The target was the FeS cluster biogenesis domain-containing protein from Bacillales.

Target sequence: MDQTVQKLIDWLDAHATTTIVIKKQELEDLDTVHFQLETVEYRTAEDTIDDYLDDALILRGSGNTLNADGELVPLPQHSYEIAVSGLRLDNLGEDNAELQTDRAKYALSIS

Starting minibinder sequence: QSMLDRALRLAMLGRYKAIIGLKDLNAKLGPESEEYAKKISEVLEEVESGKHKIFLYLVMKLVAEIRRLQQ

Here is the predicted structure of the unmutated complex.
Amino acid sequence: MDQTVQKLIDWLDAHATTTIVIKKQELEDLDTVHFQLETVEYRTAEDTIDDYLDDALILRGSGNTLNADGELVPLPQHSYEIAVSGLRLDNLGEDNAELQTDRAKYALSIS
Amino acid sequence: QSMLDRALRLAMLGRYKAIIGLKDLNAKLGPESEEYAKKISEVLEEVESGKHKIFLYLVMKLVAEIRRLQQ
Repeated sequence: MDQTVQKLIDWLDAHATTTIVIKKQELEDLDTVHFQLETVEYRTAEDTIDDYLDDALILRGSGNTLNADGELVPLPQHSYEIAVSGLRLDNLGEDNAELQTDRAKYALSIS
Repeated sequence: QSMLDRALRLAMLGRYKAIIGLKDLNAKLGPESEEYAKKISEVLEEVESGKHKIFLYLVMKLVAEIRRLQQ
């Protein structure tokens, strides 16, 4: 497992039991999730038969996402996935993290 | 693992992956029901257009509606 991915896992583990605000930007797309984090797992693409599922961090817990009206609505699954291909950490602070992957830019903050 | 769960997982990974998941979902469910085909196609068009910047919510709404209709 990549050292950069391990640093992100350690940061998330240090903030377990908190609510993390995850802002994902992919081109013009912005998705915001408020995720009550319980645990973090690493999944390799080799453990899946689905060609479209990447190496990822799987955040276990419960979450809500913003709708078009700015209201939080529950995620139907007890997980959130962050693909980690090409992961770079732009900033890793006590209460925030800024990172990029091949897919997107993420801003993580403690709620 | 259902195709609905797969569509949600792919939507969490990005808009491009969401489009793939929606197309596969339509290929599976669309032939079974004109209502499914219409609902999935409408969301697929909205996600593909780039007009909506919060596409995860759109996919969640679609999946919830389909699950309700399957009850």

All structures and binding outcomes described here were predicted by computation, and none was measured in an assay.

Introducing lysine in place of the binder's Arg9 was predicted to leave binding about the same. From helix 1, the arginine had formed a salt bridge with target Glu81 and rested against Leu53, but lay near the like charge of target Arg43. Lysine simply packed against Glu81, so the lost attraction and the relieved repulsion may have cancelled. The starting design remained the running best.

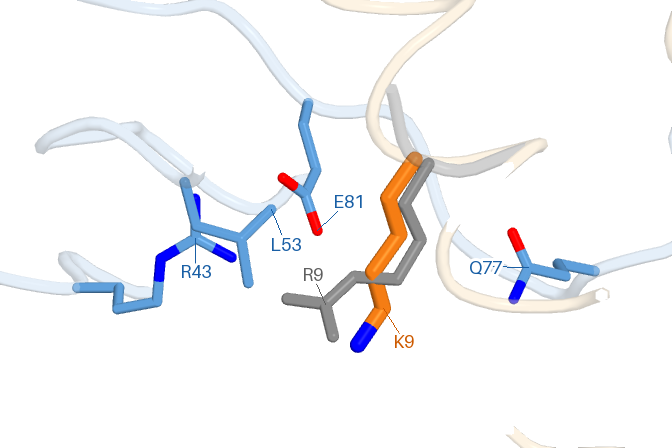
Lysine (orange) in place of binder Arg9 (gray), with target Arg43, Leu53 and Glu81 in blue. Dashes in these pictures mark polar contacts in a single prediction; only those that persist from model to model count as bonds in the text.

For tryptophan in place of binder Ile20, the computation gave essentially unaltered binding. Both side chains reached from helix 2 to target Tyr52, and the indole added a hydrogen bond to it. Backbone hydrogen bonds to target Gln77 and Asp31 also appeared elsewhere. The extra contacts brought no evident benefit, and the mutation was not kept.

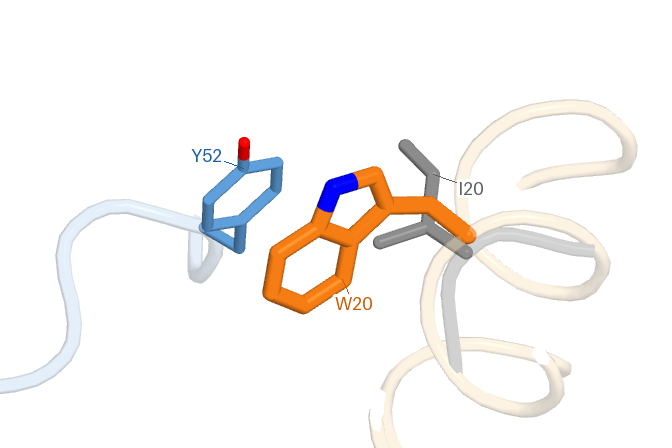
Tryptophan in place of binder Ile20, beside target Tyr52.

With alanine in place of binder Leu13, predicted binding moved downward. The leucine had lain against target Leu53, Glu81 and Ala83 and made a backbone hydrogen bond to Lys24. The mutant could not be placed reliably on the target, perhaps because a methyl group covered too little of that patch.

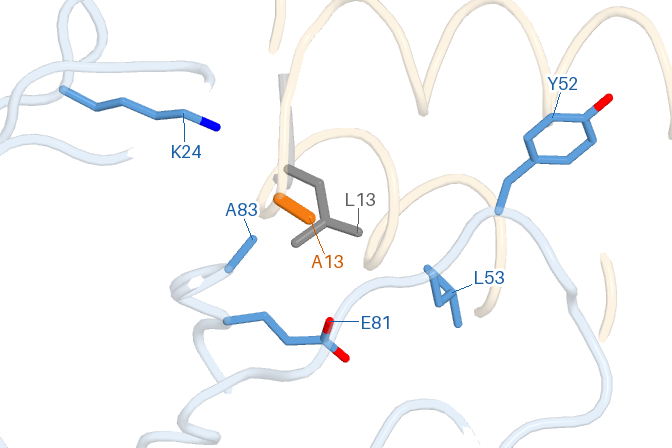
Alanine in place of binder Leu13, with target Lys24, Leu53, Glu81 and Ala83.

As for phenylalanine in place of its Arg15, the binder ended up binding worse in the model. This helix 2 arginine had supplied a salt bridge to target Asp29 and a backbone hydrogen bond to Glu26. No dependable complex emerged, plausibly because a neutral ring could not complement the acidic surface.

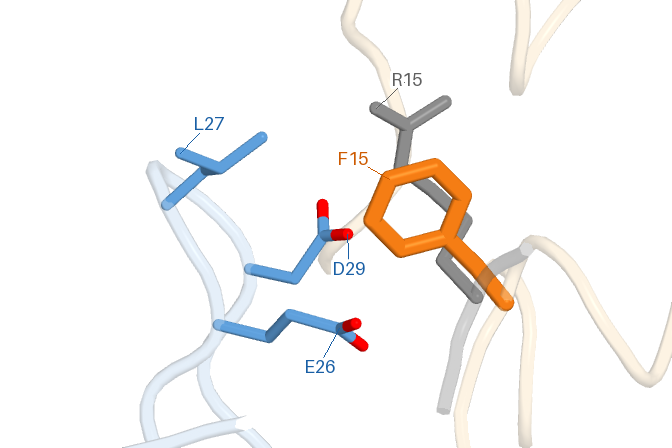
Phenylalanine in place of binder Arg15, overlaid on the earlier design's pose near target Glu26 and Asp29.

Introducing leucine in place of Met60 into the binder decreased its predicted affinity. The methionine, on helix 4, had touched target Thr65, Leu75 and Pro76, whereas the mutant's position on the target was uncertain. Since both residues are hydrophobic and similar in size, the likelier cause was the shape of leucine's forked end.

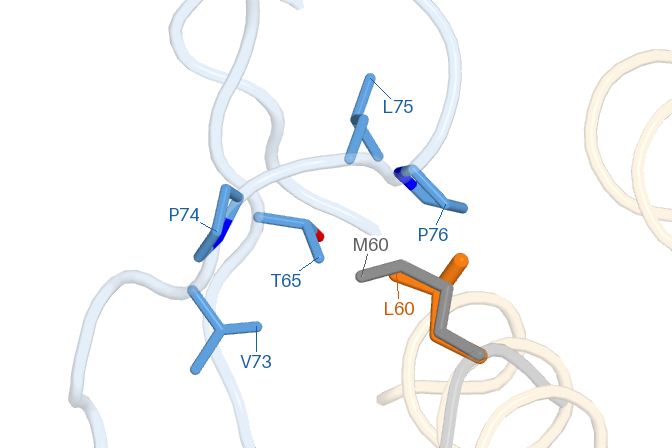
Leucine in place of binder Met60, with target Thr65, Leu75 and Pro76.

Tryptophan in place of binder Met12 was predicted to lower binding. Methionine had leaned on target Tyr80 and formed a backbone hydrogen bond to Lys24. The mutant had no well-defined binding mode, suggesting that a rigid indole was too bulky for the site.

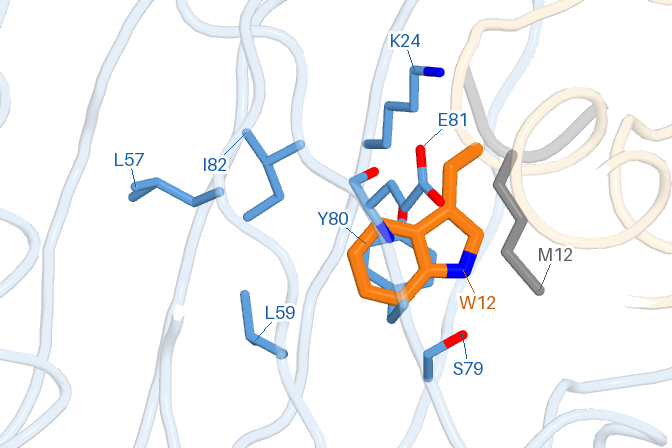
Tryptophan in place of binder Met12, overlaid on the earlier design's pose near target Lys24 and Tyr80.

Weaker binding was computed for glutamate in place of binder Leu8. From helix 1, the leucine had covered target Pro76 and Gln77. The mutant gave no trustworthy arrangement, possibly because a carboxylate beside the proline ring would shed water without finding a countercharge.

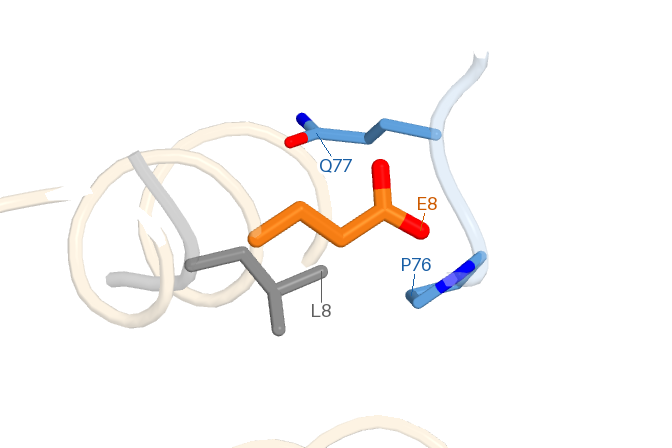
Glutamate in place of binder Leu8, overlaid on the earlier design's pose near target Pro76 and Gln77.

With valine in place of binder Leu8, predicted binding moved sharply upward. Valine kept the contacts with target Pro76 and Gln77, while binder Asp5 gained a backbone hydrogen bond to Gln77 and binder Met12 reached target Leu75. A shorter side chain that was still nonpolar may have let helix 1 settle closer. This mutant became the running best.

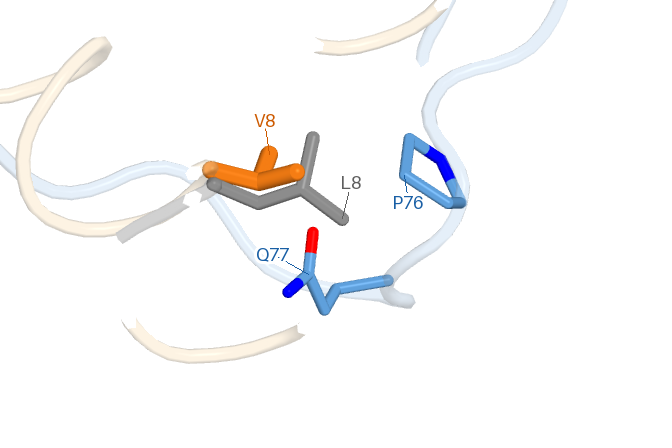
Valine in place of binder Leu8, with target Pro76 and Gln77.

Given methionine in place of its Arg6, the binder ended up with poorer predicted binding than the running best. Methionine still touched target Asp50 and also reached Leu53, but gave up arginine's salt bridge to Asp50. Elsewhere, a backbone hydrogen bond to target Lys24 passed from binder Leu13 to Ala11, and binder Asp24 gained a hydrogen bond to target Tyr52. These changes apparently did not repay the lost charge pair.

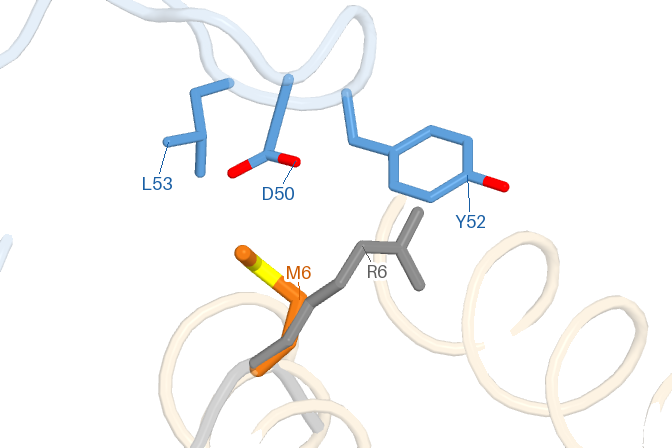
Methionine in place of binder Arg6, with target Asp50, Tyr52 and Leu53.

Introducing asparagine in place of Leu56 greatly decreased the binder's computed affinity. This helix 4 leucine had only grazed target Asp31, Val33, Thr65 and Leu75, yet the mutant could not be positioned with any certainty. Such light contacts did not explain the size of the loss, although asparagine might have disturbed the helix or a partly nonpolar junction.

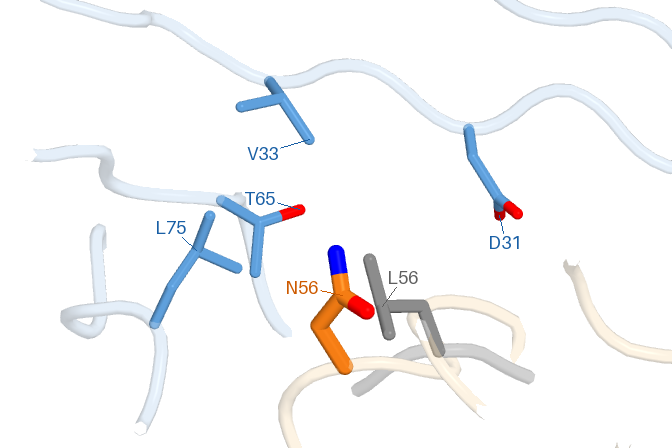
Asparagine in place of binder Leu56, with target Asp31, Val33, Thr65 and Leu75.

Methionine in place of binder Lys17 was predicted to reduce binding. The lysine had formed a salt bridge with target Asp54 and a hydrogen bond to the backbone of Tyr52, whereas methionine merely lay against target Tyr52 and Arg103. Packing also shifted, with binder Leu10 and Arg15 gaining contacts and Met12 and Leu13 losing some. The ammonium group seemed to provide an anchor that nonpolar contact could not replace.

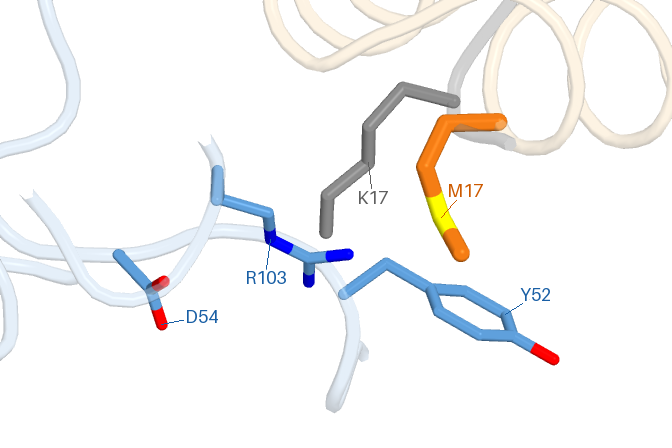
Methionine in place of binder Lys17, with target Tyr52, Asp54 and Arg103.

Far weaker binding was computed for arginine in place of binder Leu56. Leucine's light contacts had included target Asp31, a possible partner for a positive charge, but no credible complex formed. Arginine generally suits helices, so this result and the asparagine result together pointed to a need for nonpolar character.

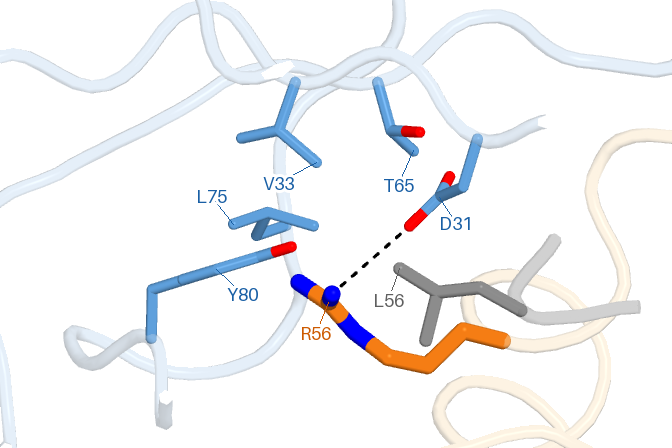
Arginine in place of binder Leu56, with target Asp31, Val33, Thr65 and Leu75.

With methionine in place of binder Leu13, modelled binding went down. The backbone hydrogen bond to target Lys24 and the contact with Leu53 survived, but packing against target Glu81 and Ala83 did not. Leucine's branched bulk probably fitted here better than either a flexible chain or the small alanine.

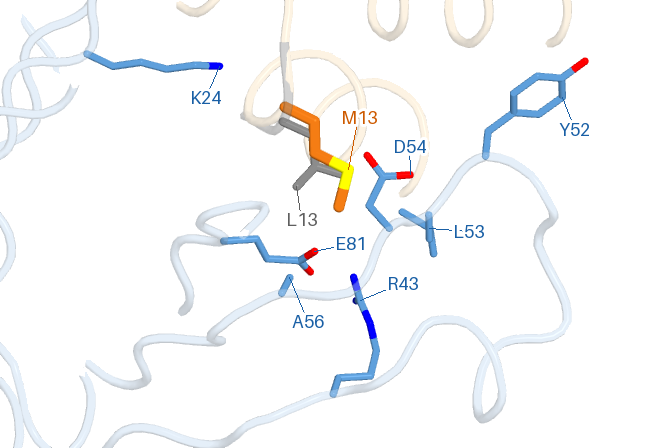
Methionine in place of binder Leu13, with target Lys24, Leu53 and Glu81.

As for valine in place of its Arg67, the binder ended up binding far worse in the prediction. The arginine, on helix 4, had only brushed target Pro76, and the mutant's placement was unresolved. The contacts did not account for so large an effect.

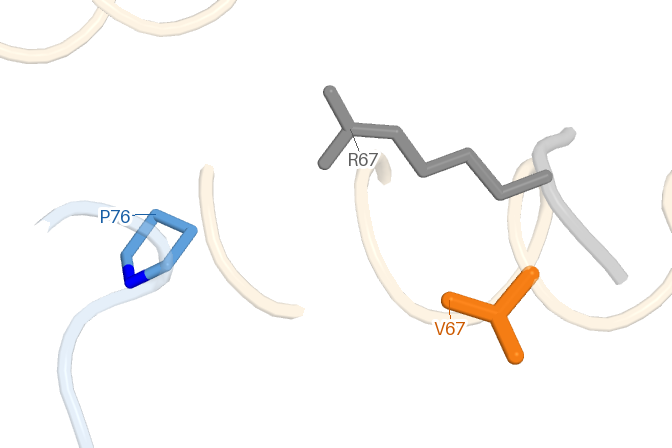
Valine in place of binder Arg67, near target Pro76.

Introducing aspartate in place of Arg9 strongly decreased the binder's predicted affinity. Arginine had paired with target Glu81 and touched Leu53, while the mutant found no reliable seat. Because lysine had been tolerated without the salt bridge, the likely trouble was a negative charge near Glu81, a much shorter side chain, or both.

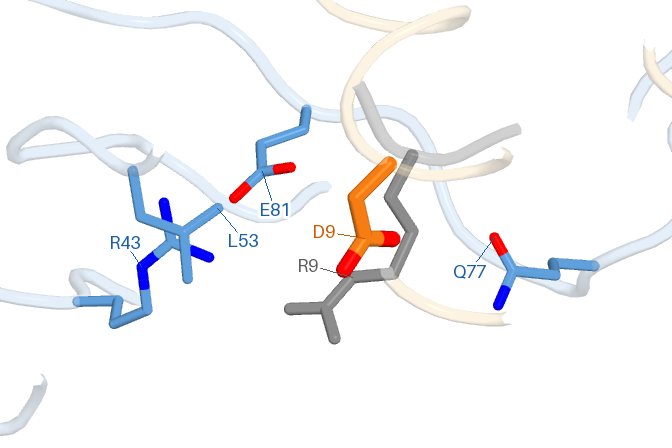
Aspartate in place of binder Arg9, with target Arg43, Leu53 and Glu81.

Isoleucine in place of binder Tyr57 was predicted to lower binding greatly. The tyrosine had extended from helix 4 across target Asn67 and Val73. Without it the complex was poorly defined, perhaps because isoleucine lacked the reach and flat face of the ring.

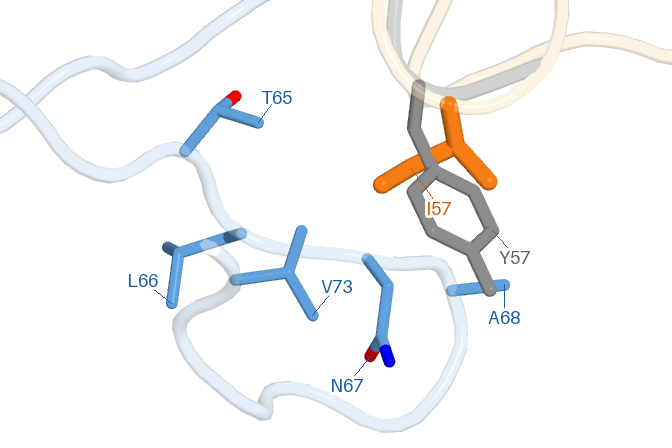
Isoleucine in place of binder Tyr57, with target Asn67 and Val73.

For glutamine in place of binder Met12, the computation gave weaker binding. Glutamine preserved the interactions with target Lys24 and Tyr80 and added a hydrogen bond to the backbone of Glu81, but lost contact with target Leu75. Taken with the tryptophan mutant, this suggested a site suited to a side chain both slender and nonpolar.

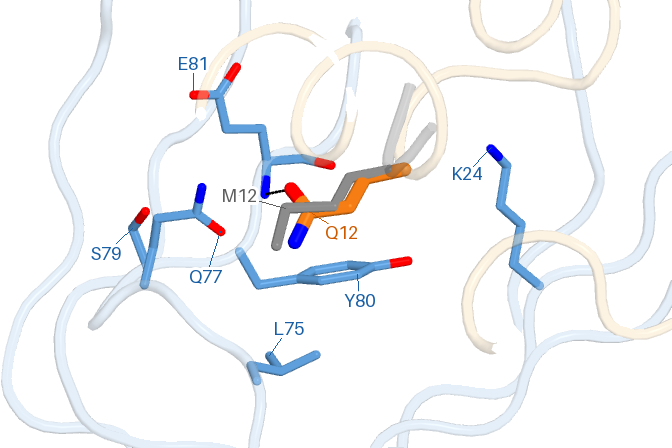
Glutamine in place of binder Met12, with target Lys24, Leu75, Tyr80 and Glu81.

With valine in place of binder Met60, predicted binding rose steeply. Valine retained the contacts with target Thr65 and Pro76 and gave up Leu75, so added contact was not the explanation. Since leucine had fared worse than methionine in the starting design, compactness may have been what helped helix 4 fit. This mutant, which also carried Val8, became the running best.

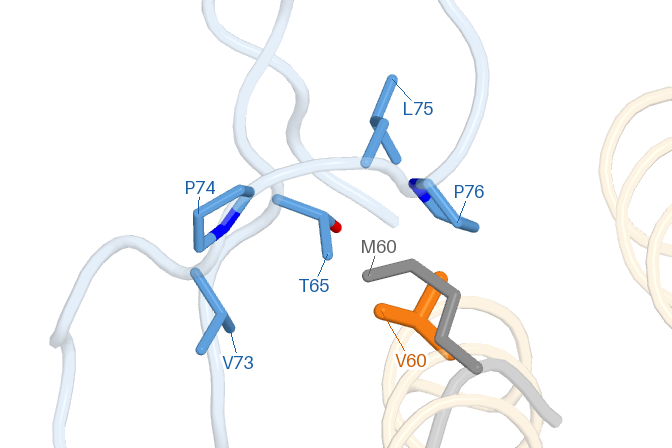
Valine in place of binder Met60, with target Thr65, Leu75 and Pro76.

Given isoleucine in place of its Phe55, the binder ended up binding better in the model. Isoleucine kept the packing against target Asp29 and the backbone hydrogen bond to Asp31, but no longer packed against Asp31. Elsewhere, binder Asp5 lost its hydrogen bond to target Gln77, and binder Lys17 was no longer close to the like charge of target Arg103. Less bulk beside the aspartates, or that eased repulsion, may have helped. The mutation was kept.

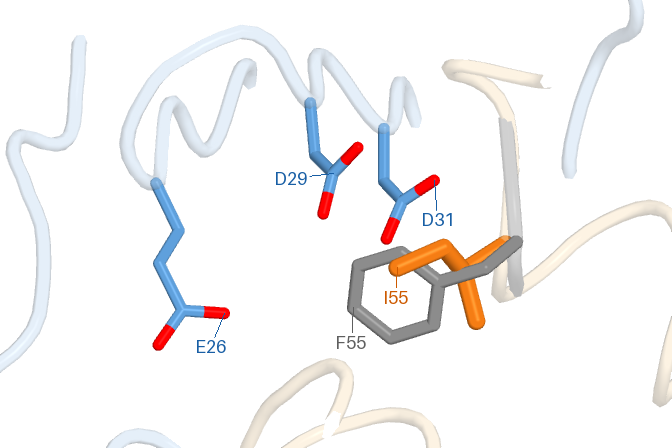
Isoleucine in place of binder Phe55, with target Glu26, Asp29 and Asp31.

The best design overall combined Val8, Ile55 and Val60. It was predicted to bind far better than the start, and its interface was modelled with confidence.

Final sequence: QSMLDRAVRLAMLGRYKAIIGLKDLNAKLGPESEEYAKKISEVLEEVESGKHKIILYLVVKLVAEIRRLQQ

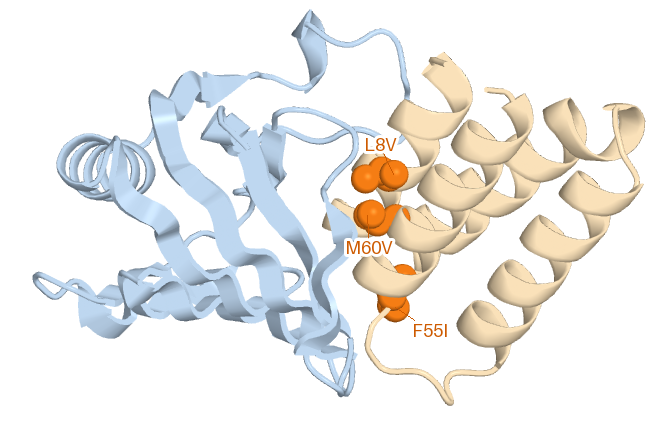
The whole final complex, with the target in pale blue, the binder in pale orange and the side chains that differ from the start as orange spheres.

For this target, the predictions favored compact, β-branched nonpolar residues at three binder positions: valine at 8 and 60, both against target Pro76, and isoleucine at 55, beside target Asp29. Smaller was not better everywhere, and the binder did best retaining slender Met12, branched Leu13, nonpolar Leu56 and aromatic Tyr57. Alongside this packing, the predictions favored positive charges at binder positions 6, 9, 15 and 17, facing target Asp50, Glu81, Asp29 and Asp54 respectively. They also favored keeping binder Arg67, for reasons the contacts left unclear.

The binder tolerated lysine at 9 and tryptophan at 20, without gain. The changes to avoid, by these predictions, were removing or reversing those positive charges, putting polar or charged groups at 8, 12 or 56, and using tryptophan at 12 or leucine at 60. Matching shape and charge appeared to matter more than adding contacts.